# Binder notes: an antibody Fv against a DUF4019 domain protein

The target is a DUF4019 domain-containing protein from Alphaproteobacteria; the sequence shown may be one domain of it. The binder is an antibody Fv, a heavy (H:) and a light (L:) variable domain. Both the poses and the effects on binding described here are computed from modelled structures, and none has been measured.

Target sequence: MHRIATIIAAVALLAGCSMKADMDAGSKAIAAFHRDVDAGQYQKVWAESATDMKGSTPADRLAALLDAVHRKLGRFRSGSQVGFNDNVSGAGHTLSVTYEARYEKGAATEQFVFRMDGNRALLAGYHINSDALILG

Starting binder: VH: QVQLQESGPGLVKPSQTLSLSCTVSGGFNPDDYYLLSWIRQYPGKGLEWIGYILSSGKTNYNPSLKSRITISQHTSENQFSLKLNSVTVADTAVYYCARATLNYSLGDLQVIWGQGTMVTVSS VL: QSVLTQPPSASGSPGQSVTISCTGTSSELGDDFFVSWYQHHPGKAPKLIISEDSRRASGVPDRFSGSKSGNTASLTVSGLQAEDEAEYYCSSRLKGNRLVFGGGTKLTVL

Modelled complex:
């Protein structure tokens, strides 16, 4: 009974620490993403991305989207995570984050998908919805 | 290629409600982020933005018309609509619908307008 | 209603350049606001030709150019052709994502 209870408590603590580490890595990656987009370093975003991203999205297509985000929305100001999914499976480890962002010229909802690689979160997917992107 | 077509009565009496529909060829994909607008053009004058509805159902109306406007989506019929209450002769115009989307592959804005429908308000 | 001011007409001969102005207040055309230009041939759907002050829409010839300085936006049509005869409207996206339009300019190709 003591050994079973000890094992259960240790597993719960490790799972909690692992999720917090993933969320911290994701938060740092999102902050770096916004800094790089503000600096116009779109090729850097692609170069540092996961193999998933590089295999599915040419560098010039990602750069065109990120340039449109920067041109139309201006500089990033603030934001917060409003949802997440931390998935560990046979296909690997991914962290999806829904992020509410405020930019100089409008608000946006951003979806990030990260491939987790140790303590790093590598961009595997990006999507953005904003009125300001479609109003002209 | 998406196409838009306005439909509705060409003549409406003062104090009545103007009701227009816009048919969107290809319909509405719930996974798409789009903006659907109504714009009007007065005889011999420029354009006036009436309002829009987003794919989410959120609306934004021109403040000068806000108390009289309703814009709605009818996704099962591939349409969205404009209702303008309590019309007067001043509401005589060509009414246009439009759809805006972002082409995520190119980062380019796509805006498609209908050809417009003339609405006359007269007794 | 027209919030932005455009000349009611403009004209040019084939091959010449014509510039159409669009003037507003700093809250309409200032540095924080984007200008778009629409081409409208009577009986047809209006067409977006310029967005973001100077960005040509897909498929628009490079003889169309846009600029903005201070509270004035400009559309320039160079190498003027007969099919350029149309009405041209500027628009701005204001605070609160409201759209306003100019009164329109009828461009005649002589």
């Amino acid at each position: 009974m003591h050994r079973i209870a000890t094992i259960i408590a240790a597993v719960a603590l490790l799972a909690g620490c692992s999720m917090k580490a993933d969320m911290d890595a994701g938060s740092k990656a999102i902050a770096a993403f916004h800094r790089d987009v503000d600096a116009g370093q779109y090729q850097k975003v692609w170069a540092e991305s996961a193999t998933d991203m590089k295999g599915s999205t040419p560098a010039d297509r990602l750069a065109a989207l990120l340039d449109a985000v920067h041109r139309k929305l201006g500089r990033f100001r603030s934001g917060s995570q409003v949802g997440f999914n931390d998935n560990v499976s046979g296909a690997g480890h991914t962290l999806s984050v829904t992020y509410e962002a405020r930019y100089e010229k409008g608000a946006a909802t951003e979806q990030f998908v990260f491939r987790m690689d140790g303590n790093r979160a590598l961009l595997a997917g990006y999507h953005i919805n904003s009125d300001a992107l479609i109003l002209g | 290629q998406v196409q838009l077509q306005e439909s509705g009565p060409g003549l409406v009496k003062p104090s009545q409600t103007l009701s227009l529909s816009c048919t969107v060829s290809g319909g509405f994909n719930p996974d798409d982020y789009y903006l659907l607008s109504w714009i009007r053009q007065y005889p011999g004058k420029g354009l006036e933005w009436i309002g829009y509805i987003l794919s989410s159902g959120k609306t934004n109306y021109n403040p000068s018309l806000k108390s009289r406007i309703t814009i709605s989506q009818h996704t099962s019929e591939n349409q969205f609509s404009l209702k303008l209450n309590s019309v007067t002769v001043a509401d005589t115009a060509v009414y246009y619908c439009a759809r805006a989307t972002l082409n995520y592959s190119l980062g380019d804005l796509q805006v498609i307008w209908g050809q417009g429908t003339m609405v006359t308000v007269s007794s | 209603q027209s919030v932005l001011t455009q000349p009611p007409s403009a004209s040019g001969s084939p091959g010449q350049s014509v510039t159409i102005s669009c003037t507003g207040t700093s809250s309409e055309l200032g540095d924080d606001f984007f200008v778009s230009w629409y081409q409208h041939h009577p009986g047809k759907a209006p067409k977006l030709i310029i967005s973001e002050d100077s960005r040509r829409a897909s498929g628009v010839p490079d003889r169309f150019s846009g600029s903005k300085s201070g509270n004035t936006a400009s559309l320039t049509v160079s190498g003027l052709q007969a099919e350029d005869e149309a009405e041209y409207y500027c628009s701005s996206r204001l605070k609160g994502n409201r759209l306003v339009f100019g009164g329109g300019t009828k461009l005649t190709v002589l």

Numbering runs sequentially along each chain, so it does not follow antibody schemes. Residues without a prefix belong to the target.

The site combines a helical face (Arg61, Ala64, Leu65, Ala68, Arg71, Lys72), a strand (Tyr126 to Asn129) and the C-terminal stretch from Asp131 to Gly136. It is greasy in the middle, around Leu65, Leu133, Ile134 and Leu135, and positively charged along one edge, at Arg71, Lys72 and Lys105.

In the starting model, H:Tyr33 and H:Leu35 (CDR-H1) sit over the strand and C-terminal stretch, H:Leu102 and H:Tyr104 (CDR-H3) cover Leu133, Leu65 and the strand, and L:Glu52 (CDR-L2) forms salt bridges with Arg71 and Lys72. Each mutant below is built on the parent, meaning the best design so far.

## 1. H:Tyr33 to proline

Here H:tyrosine 33 to proline is examined. Predicted binding to the target is essentially unaffected by it, and the parent stays as it was. The tyrosine, in CDR-H1, lies against Asn129, Ser130 and Ile134 and hydrogen-bonds to Asp131. Proline keeps only the contact with Asn129. Losing that much without a predicted penalty suggests that the tyrosine's contacts contribute little here.

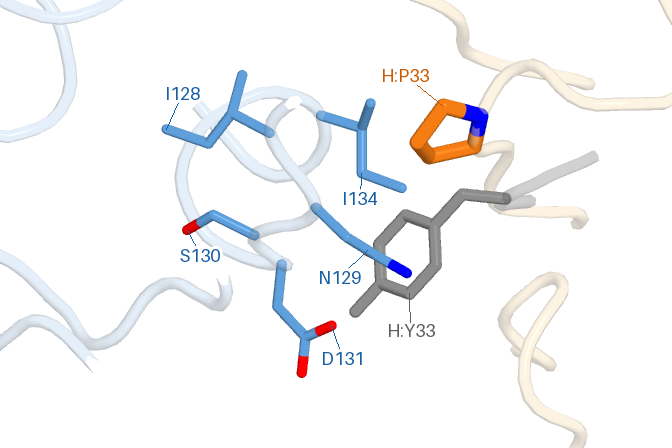
H:Tyr33 to proline in close-up, old side chain gray, new one orange and target residues blue, including Asn129, Ser130, Asp131 and Ile134. In every panel, a dashed line is a polar contact in that particular model; the text counts only contacts that most of the models share.

## 2. H:Leu102 to valine, H:Ser105 to valine

With H:leucine 102 to valine and H:serine 105 to valine, binding comes out weaker than for the parent, by prediction, so neither mutation is carried forward. Both positions are in CDR-H3. Valine 102 still touches Leu133 and adds Ile134, while valine 105 gains a firmer contact with Arg61, which the serine only grazes. The contact list therefore doesn't explain the loss. One possible reason is that valine, smaller than leucine, fills the greasy surface at 102 less well, but the pair cannot be separated.

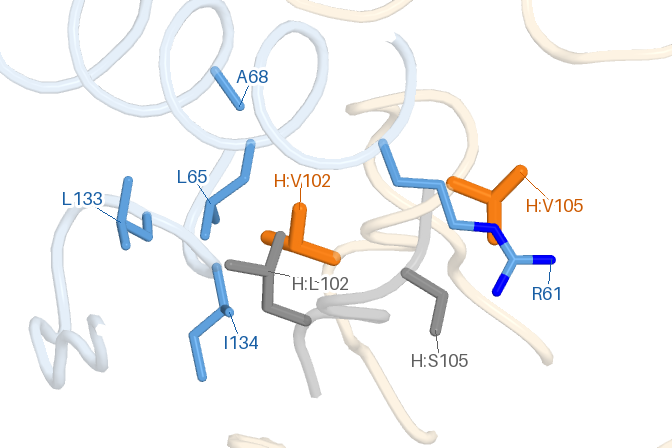
H:Leu102 to valine and H:Ser105 to valine, with target residues Arg61, Leu65, Ala68, Leu133 and Ile134.

## 3. H:Ser105 to isoleucine, L:Glu52 to leucine

Here's what H:serine 105 to isoleucine plus L:glutamate 52 to leucine does to this binder: it is predicted to lower affinity by a large margin. The parent is kept. The serine makes only marginal contact with Arg61. The glutamate, in CDR-L2, holds salt bridges with both Arg71 and Lys72. The model gives no reliable pose for this mutant, so its new contacts can't be read. A likely contributor is the loss of a negative charge facing two positive ones, though the isoleucine may share the blame.

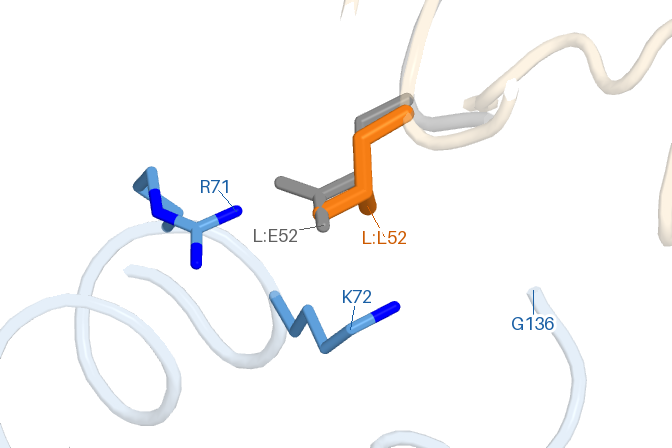
L:Glu52 to leucine, laid onto the earlier design's pose, near target residues Arg71, Lys72 and Gly136.

## 4. H:Tyr104 to histidine, L:Arg55 to phenylalanine

Binding to the target under H:tyrosine 104 to histidine and L:arginine 55 to phenylalanine is predicted to be improved, and this mutant becomes the parent. In CDR-H3, histidine 104 keeps the tyrosine's contacts with Leu65, His127 and Ile128 and its hydrogen bond to the backbone of Ile128, but gives up the one to Asn129. In CDR-L2, arginine 55 lies against Arg71, like charge beside like charge; phenylalanine keeps the contact without the repulsion, which may be part of the gain. The two mutations were made together, so neither can be credited alone. The backbones of H:Asp31 and H:Tyr33 also now hydrogen-bond to Asn129.

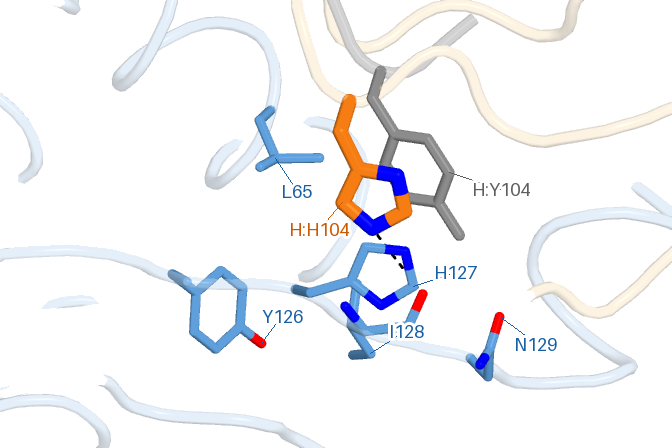
H:Tyr104 to histidine, with target residues Leu65, Tyr126, His127, Ile128 and Asn129.

## 5. H:Leu102 to phenylalanine

Swapped into the parent, the H:leucine 102 to phenylalanine change is predicted to boost binding to the target, and it is carried forward. This is a single mutation, so the effect belongs to it. The CDR-H3 leucine touches Leu65 and Leu133; phenylalanine keeps both and reaches Ala68 and Lys72 as well. The larger nonpolar ring probably covers more of the greasy helical face.

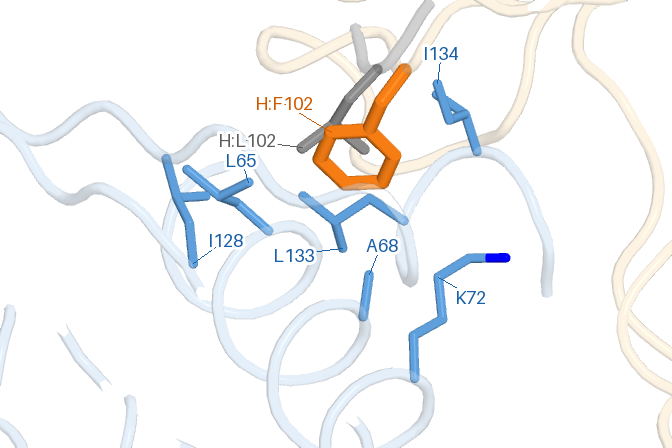
H:Leu102 to phenylalanine, with target residues Leu65, Ala68, Lys72, Ile128, Leu133 and Ile134.

## 6. H:Leu35 to arginine, H:Ser105 to glutamine

Here H:leucine 35 to arginine and H:serine 105 to glutamine are examined. Binding to the target is enhanced by them, according to the prediction, and the double mutant becomes the parent. The CDR-H1 leucine lies against Ile134 and Leu135. Arginine 35 keeps Leu135, loses Ile134 and hydrogen-bonds to the backbone of Leu135. Glutamine 105 makes no more than the serine's slight contact with Arg61. The new hydrogen bond at 35 is the clearest visible gain, but the pair was never split, so the credit stays shared.

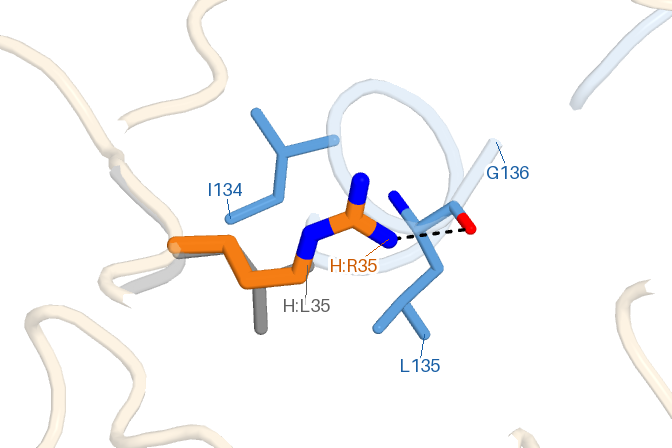
H:Leu35 to arginine, with target residues Ile134, Leu135 and Gly136.

## 7. H:Leu54 to phenylalanine

With H:leucine 54 to phenylalanine, binding comes out weaker than for the parent in the model, and the leucine stays. In CDR-H2 the leucine touches Asp131 and Leu135. Phenylalanine keeps both and adds Ile134, yet three hydrogen bonds vanish elsewhere: those from the backbones of H:Asp31 and H:Tyr33 to Asn129, and that from H:Arg35 to the backbone of Leu135. The bulkier ring may disturb its CDR-H1 neighbors, costing more than its extra contact returns.

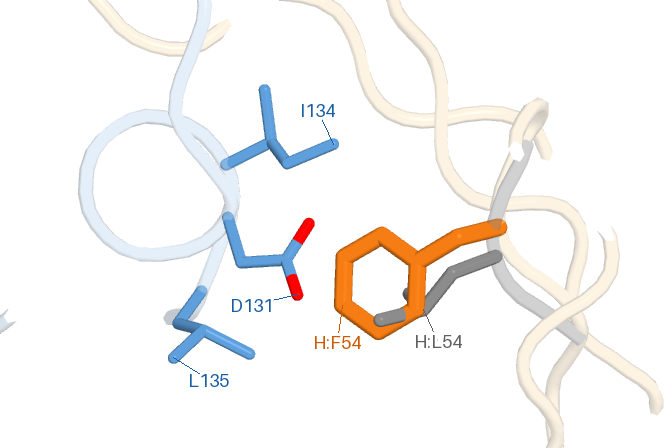
H:Leu54 to phenylalanine, with target residues Asp131, Ile134 and Leu135.

## 8. H:Arg35 to threonine, L:Phe34 to isoleucine

Here's what H:arginine 35 to threonine with L:phenylalanine 34 to isoleucine does to this binder: it is expected to keep affinity about unchanged. The parent is retained. Threonine trades the arginine's contacts with Leu135 for a hydrogen bond to the backbone of Ile134. In CDR-L1, isoleucine 34 only grazes Gly136, where the phenylalanine sits firmly. H:Tyr33 recovers its contacts with Asp131 and Ile134 but loses its backbone bond to Asn129. These gains and losses may roughly cancel.

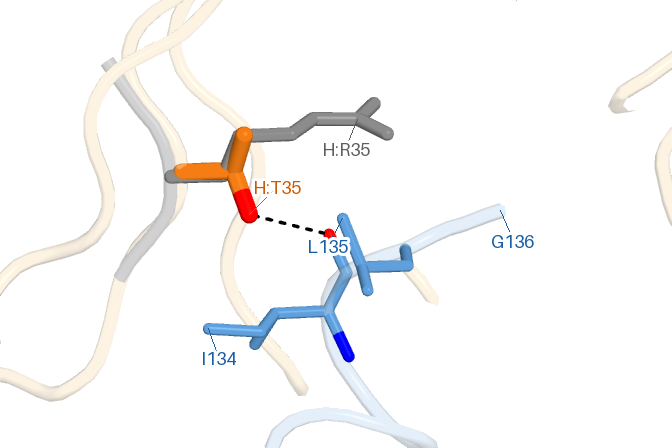
H:Arg35 to threonine, with target residues Ile134, Leu135 and Gly136.

## 9. H:Asp31 to threonine, H:Tyr33 to glutamine, H:Leu54 to histidine, H:His104 to tyrosine

Binding to the target under H:aspartate 31 to threonine, H:tyrosine 33 to glutamine, H:leucine 54 to histidine and H:histidine 104 to tyrosine is predicted to be severely impaired, and the parent stands. Threonine 31 has no steady contact, where the aspartate's backbone bonds to Asn129. Glutamine 33 loses the same kind of bond and only grazes its surroundings. Histidine 54 hydrogen-bonds to Asp131 but gives up Leu135. Tyrosine 104 regains a hydrogen bond to Asn129, which evidently does not rescue the mutant. The weakened CDR-H1 contacts may explain part of the drop, but four mutations at once leave no single culprit.

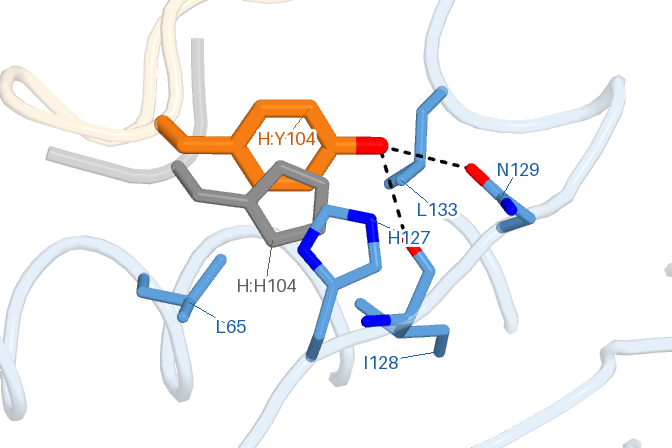
H:His104 to tyrosine, with target residues Leu65, His127, Ile128, Asn129 and Leu133.

## 10. H:Tyr33 to alanine, H:Asn103 to aspartate, H:Asp108 to serine, H:Gln110 to serine

Swapped into the parent, the changes H:tyrosine 33 to alanine, H:asparagine 103 to aspartate, H:aspartate 108 to serine and H:glutamine 110 to serine are together predicted to boost binding to the target. All four are carried forward. Alanine 33 keeps the backbone hydrogen bond to Asn129 and the contact with that residue, dropping only Ser130. The three CDR-H3 positions touch nothing steadily before or after. Meanwhile the unmutated L:Asp32 picks up a salt bridge with Lys105, a pairing of opposite charges that could account for some of the gain. Which mutation matters most is unresolved.

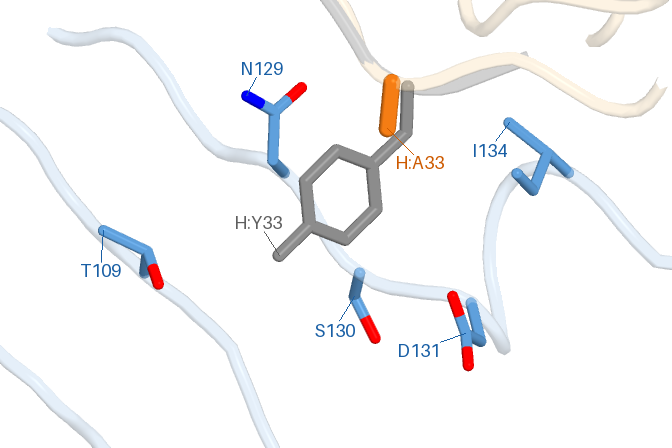
H:Tyr33 to alanine, with target residues Thr109, Asn129, Ser130, Asp131 and Ile134.

## 11. L:Phe34 to leucine, L:Phe55 to tyrosine

Here L:phenylalanine 34 to leucine and L:phenylalanine 55 to tyrosine are examined. Predicted binding to the target is about the same with them, and the parent is unchanged. Leucine 34 swaps a contact with Lys72 for a faint one with Gly136. Tyrosine 55 still lies against Arg71 and adds a hydrogen bond to it. The salt bridge between L:Asp32 and Lys105 disappears, so the new polar contact may simply offset what is lost.

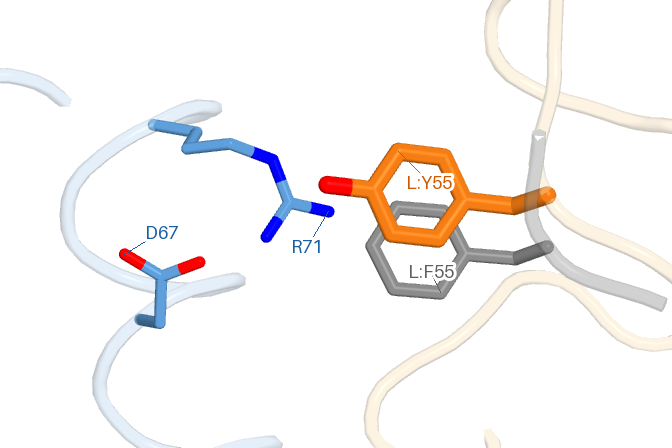
L:Phe55 to tyrosine, with target residues Asp67 and Arg71.

## 12. H:Arg35 to tryptophan, L:Leu99 to isoleucine

With H:arginine 35 to tryptophan and L:leucine 99 to isoleucine, binding comes out far weaker than for the parent, by prediction, and both are dropped. Tryptophan still touches Ile134 but loses the arginine's hydrogen bond to that residue's backbone. Isoleucine 99, in CDR-L3, gives up a marginal contact with Leu135. The salt bridge from L:Asp32 to Lys105 goes too. Tryptophan's bulk may be hard to fit at 35, though the contacts alone don't settle it.

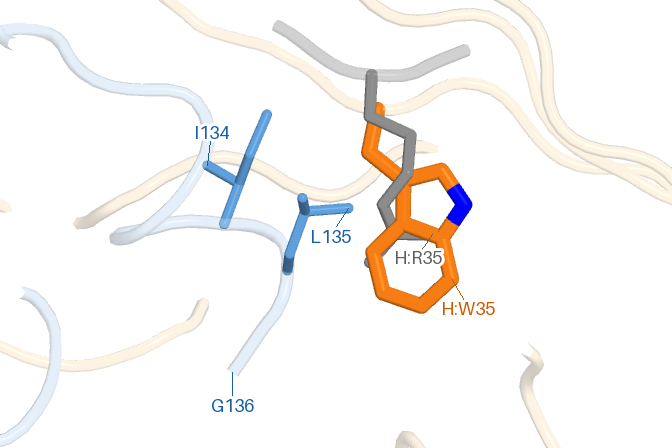
H:Arg35 to tryptophan, with target residues Ile134, Leu135 and Gly136.

## 13. H:Gly107 to serine, L:Glu52 to glutamine

Here's what H:glycine 107 to serine and L:glutamate 52 to glutamine does to this binder: it is predicted to lower affinity. The parent is kept. Serine 107, in CDR-H3, gains contact with Ala64 and a hydrogen bond to the backbone of Leu65. Glutamine 52 still touches Lys72 but has no charge, so the salt bridges with Arg71 and Lys72 are gone. That loss plausibly outweighs the serine's gains, although the two mutations were not tested apart.

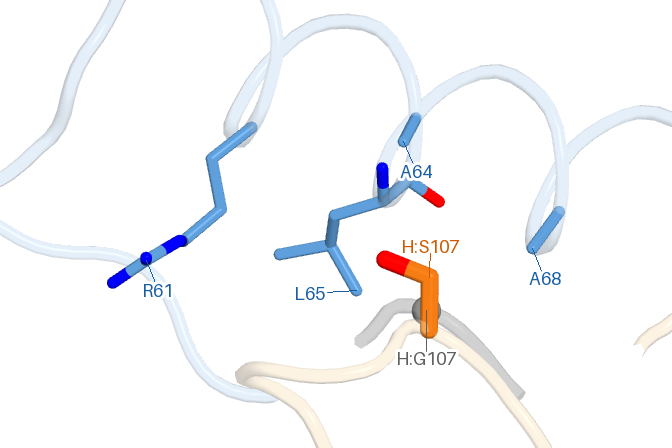
H:Gly107 to serine, with target residues Arg61, Ala64, Leu65 and Ala68.

## 14. H:Tyr34 to alanine, H:Leu109 to methionine

Binding to the target under H:tyrosine 34 to alanine and H:leucine 109 to methionine is predicted to be impaired, and the parent remains. Position 34 in CDR-H1 only grazes Ile134 with either residue. Methionine 109, in CDR-H3, keeps Ile134 and adds Gly136. The one loss is the contact between H:Ala33 and Asn129. These small shifts do not clearly explain the result.

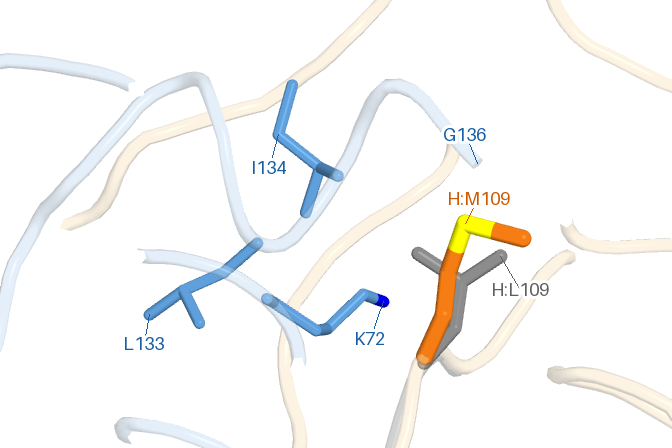
H:Leu109 to methionine, with target residues Lys72, Leu133, Ile134 and Gly136.

## 15. H:Phe102 to tyrosine

Swapped into the parent, the H:phenylalanine 102 to tyrosine change is predicted to impair binding to the target by a large margin, and the phenylalanine stays. It is a single mutation that adds just one hydroxyl. Tyrosine keeps Leu65, Ala68 and Leu133 and gains a hydrogen bond to the backbone of Leu65, but loses Ile128; the salt bridge from L:Glu52 to Arg71 also goes. A polar group placed on a greasy surface is a likely cost, one the new bond does not seem to repay.

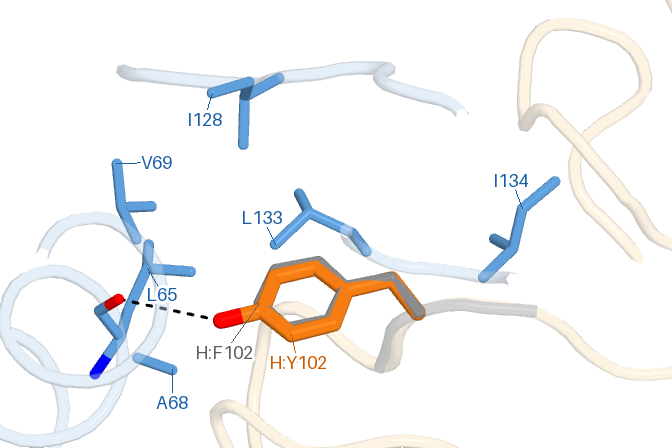
H:Phe102 to tyrosine, with target residues Leu65, Ala68, Val69, Ile128, Leu133 and Ile134.

## The best design

The best design is the parent left standing after mutant 15: the starting binder plus the mutations from mutants 4, 5, 6 and 10. Its predicted binding is far stronger than that of the start.

Final binder: VH: QVQLQESGPGLVKPSQTLSLSCTVSGGFNPDDAYRLSWIRQYPGKGLEWIGYILSSGKTNYNPSLKSRITISQHTSENQFSLKLNSVTVADTAVYYCARATFDHQLGSLSVIWGQGTMVTVSS VL: QSVLTQPPSASGSPGQSVTISCTGTSSELGDDFFVSWYQHHPGKAPKLIISEDSFRASGVPDRFSGSKSGNTASLTVSGLQAEDEAEYYCSSRLKGNRLVFGGGTKLTVL

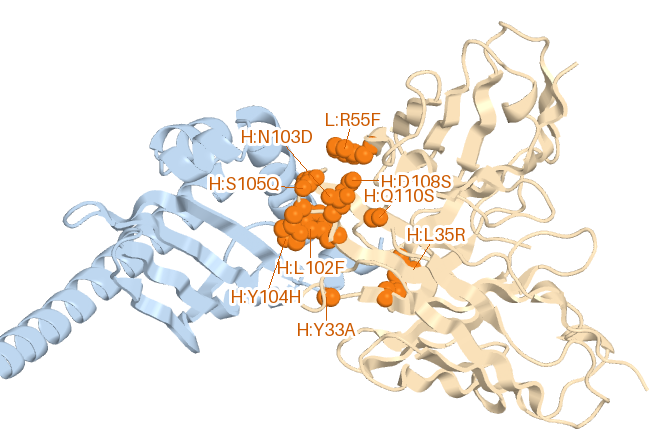
The whole final complex, target pale blue and binder pale orange, with side chains that differ from the start as orange spheres.

## What this target wants from a binder

The clearest lesson is at H:102, which faces Leu65, Ala68 and Leu133. The predictions favor a large, purely nonpolar ring: phenylalanine beats leucine and, by a wide margin, tyrosine, both in single swaps. Valine also did poorly, in a pair.

The positive edge wants a negative partner. Both mutants that removed the charge of L:Glu52 are predicted to be worse, though each carried a second mutation. L:Asp32 can pair with Lys105, but losing that bridge is not always costly. Next to Arg71, L:55 appears to suit an aromatic residue, phenylalanine or tyrosine, better than arginine.

At H:35, a side chain that hydrogen-bonds to the backbone of the C-terminal stretch looks useful. Arginine and threonine both do this, while tryptophan does not and belongs to a much weaker pair. At H:54, leucine is favored over the bulkier phenylalanine.

H:33 needs no large side chain: proline is tolerated and alanine sits in an improved mutant, where its backbone still bonds to Asn129. At H:104, histidine is favored over tyrosine, but only in combined mutants.

In short, the predictions favor a nonpolar ring at the greasy center, acid at the basic edge and modest side chains near Asn129. They advise against stray polarity at H:102, added bulk at H:54 and loss of the charge at L:52.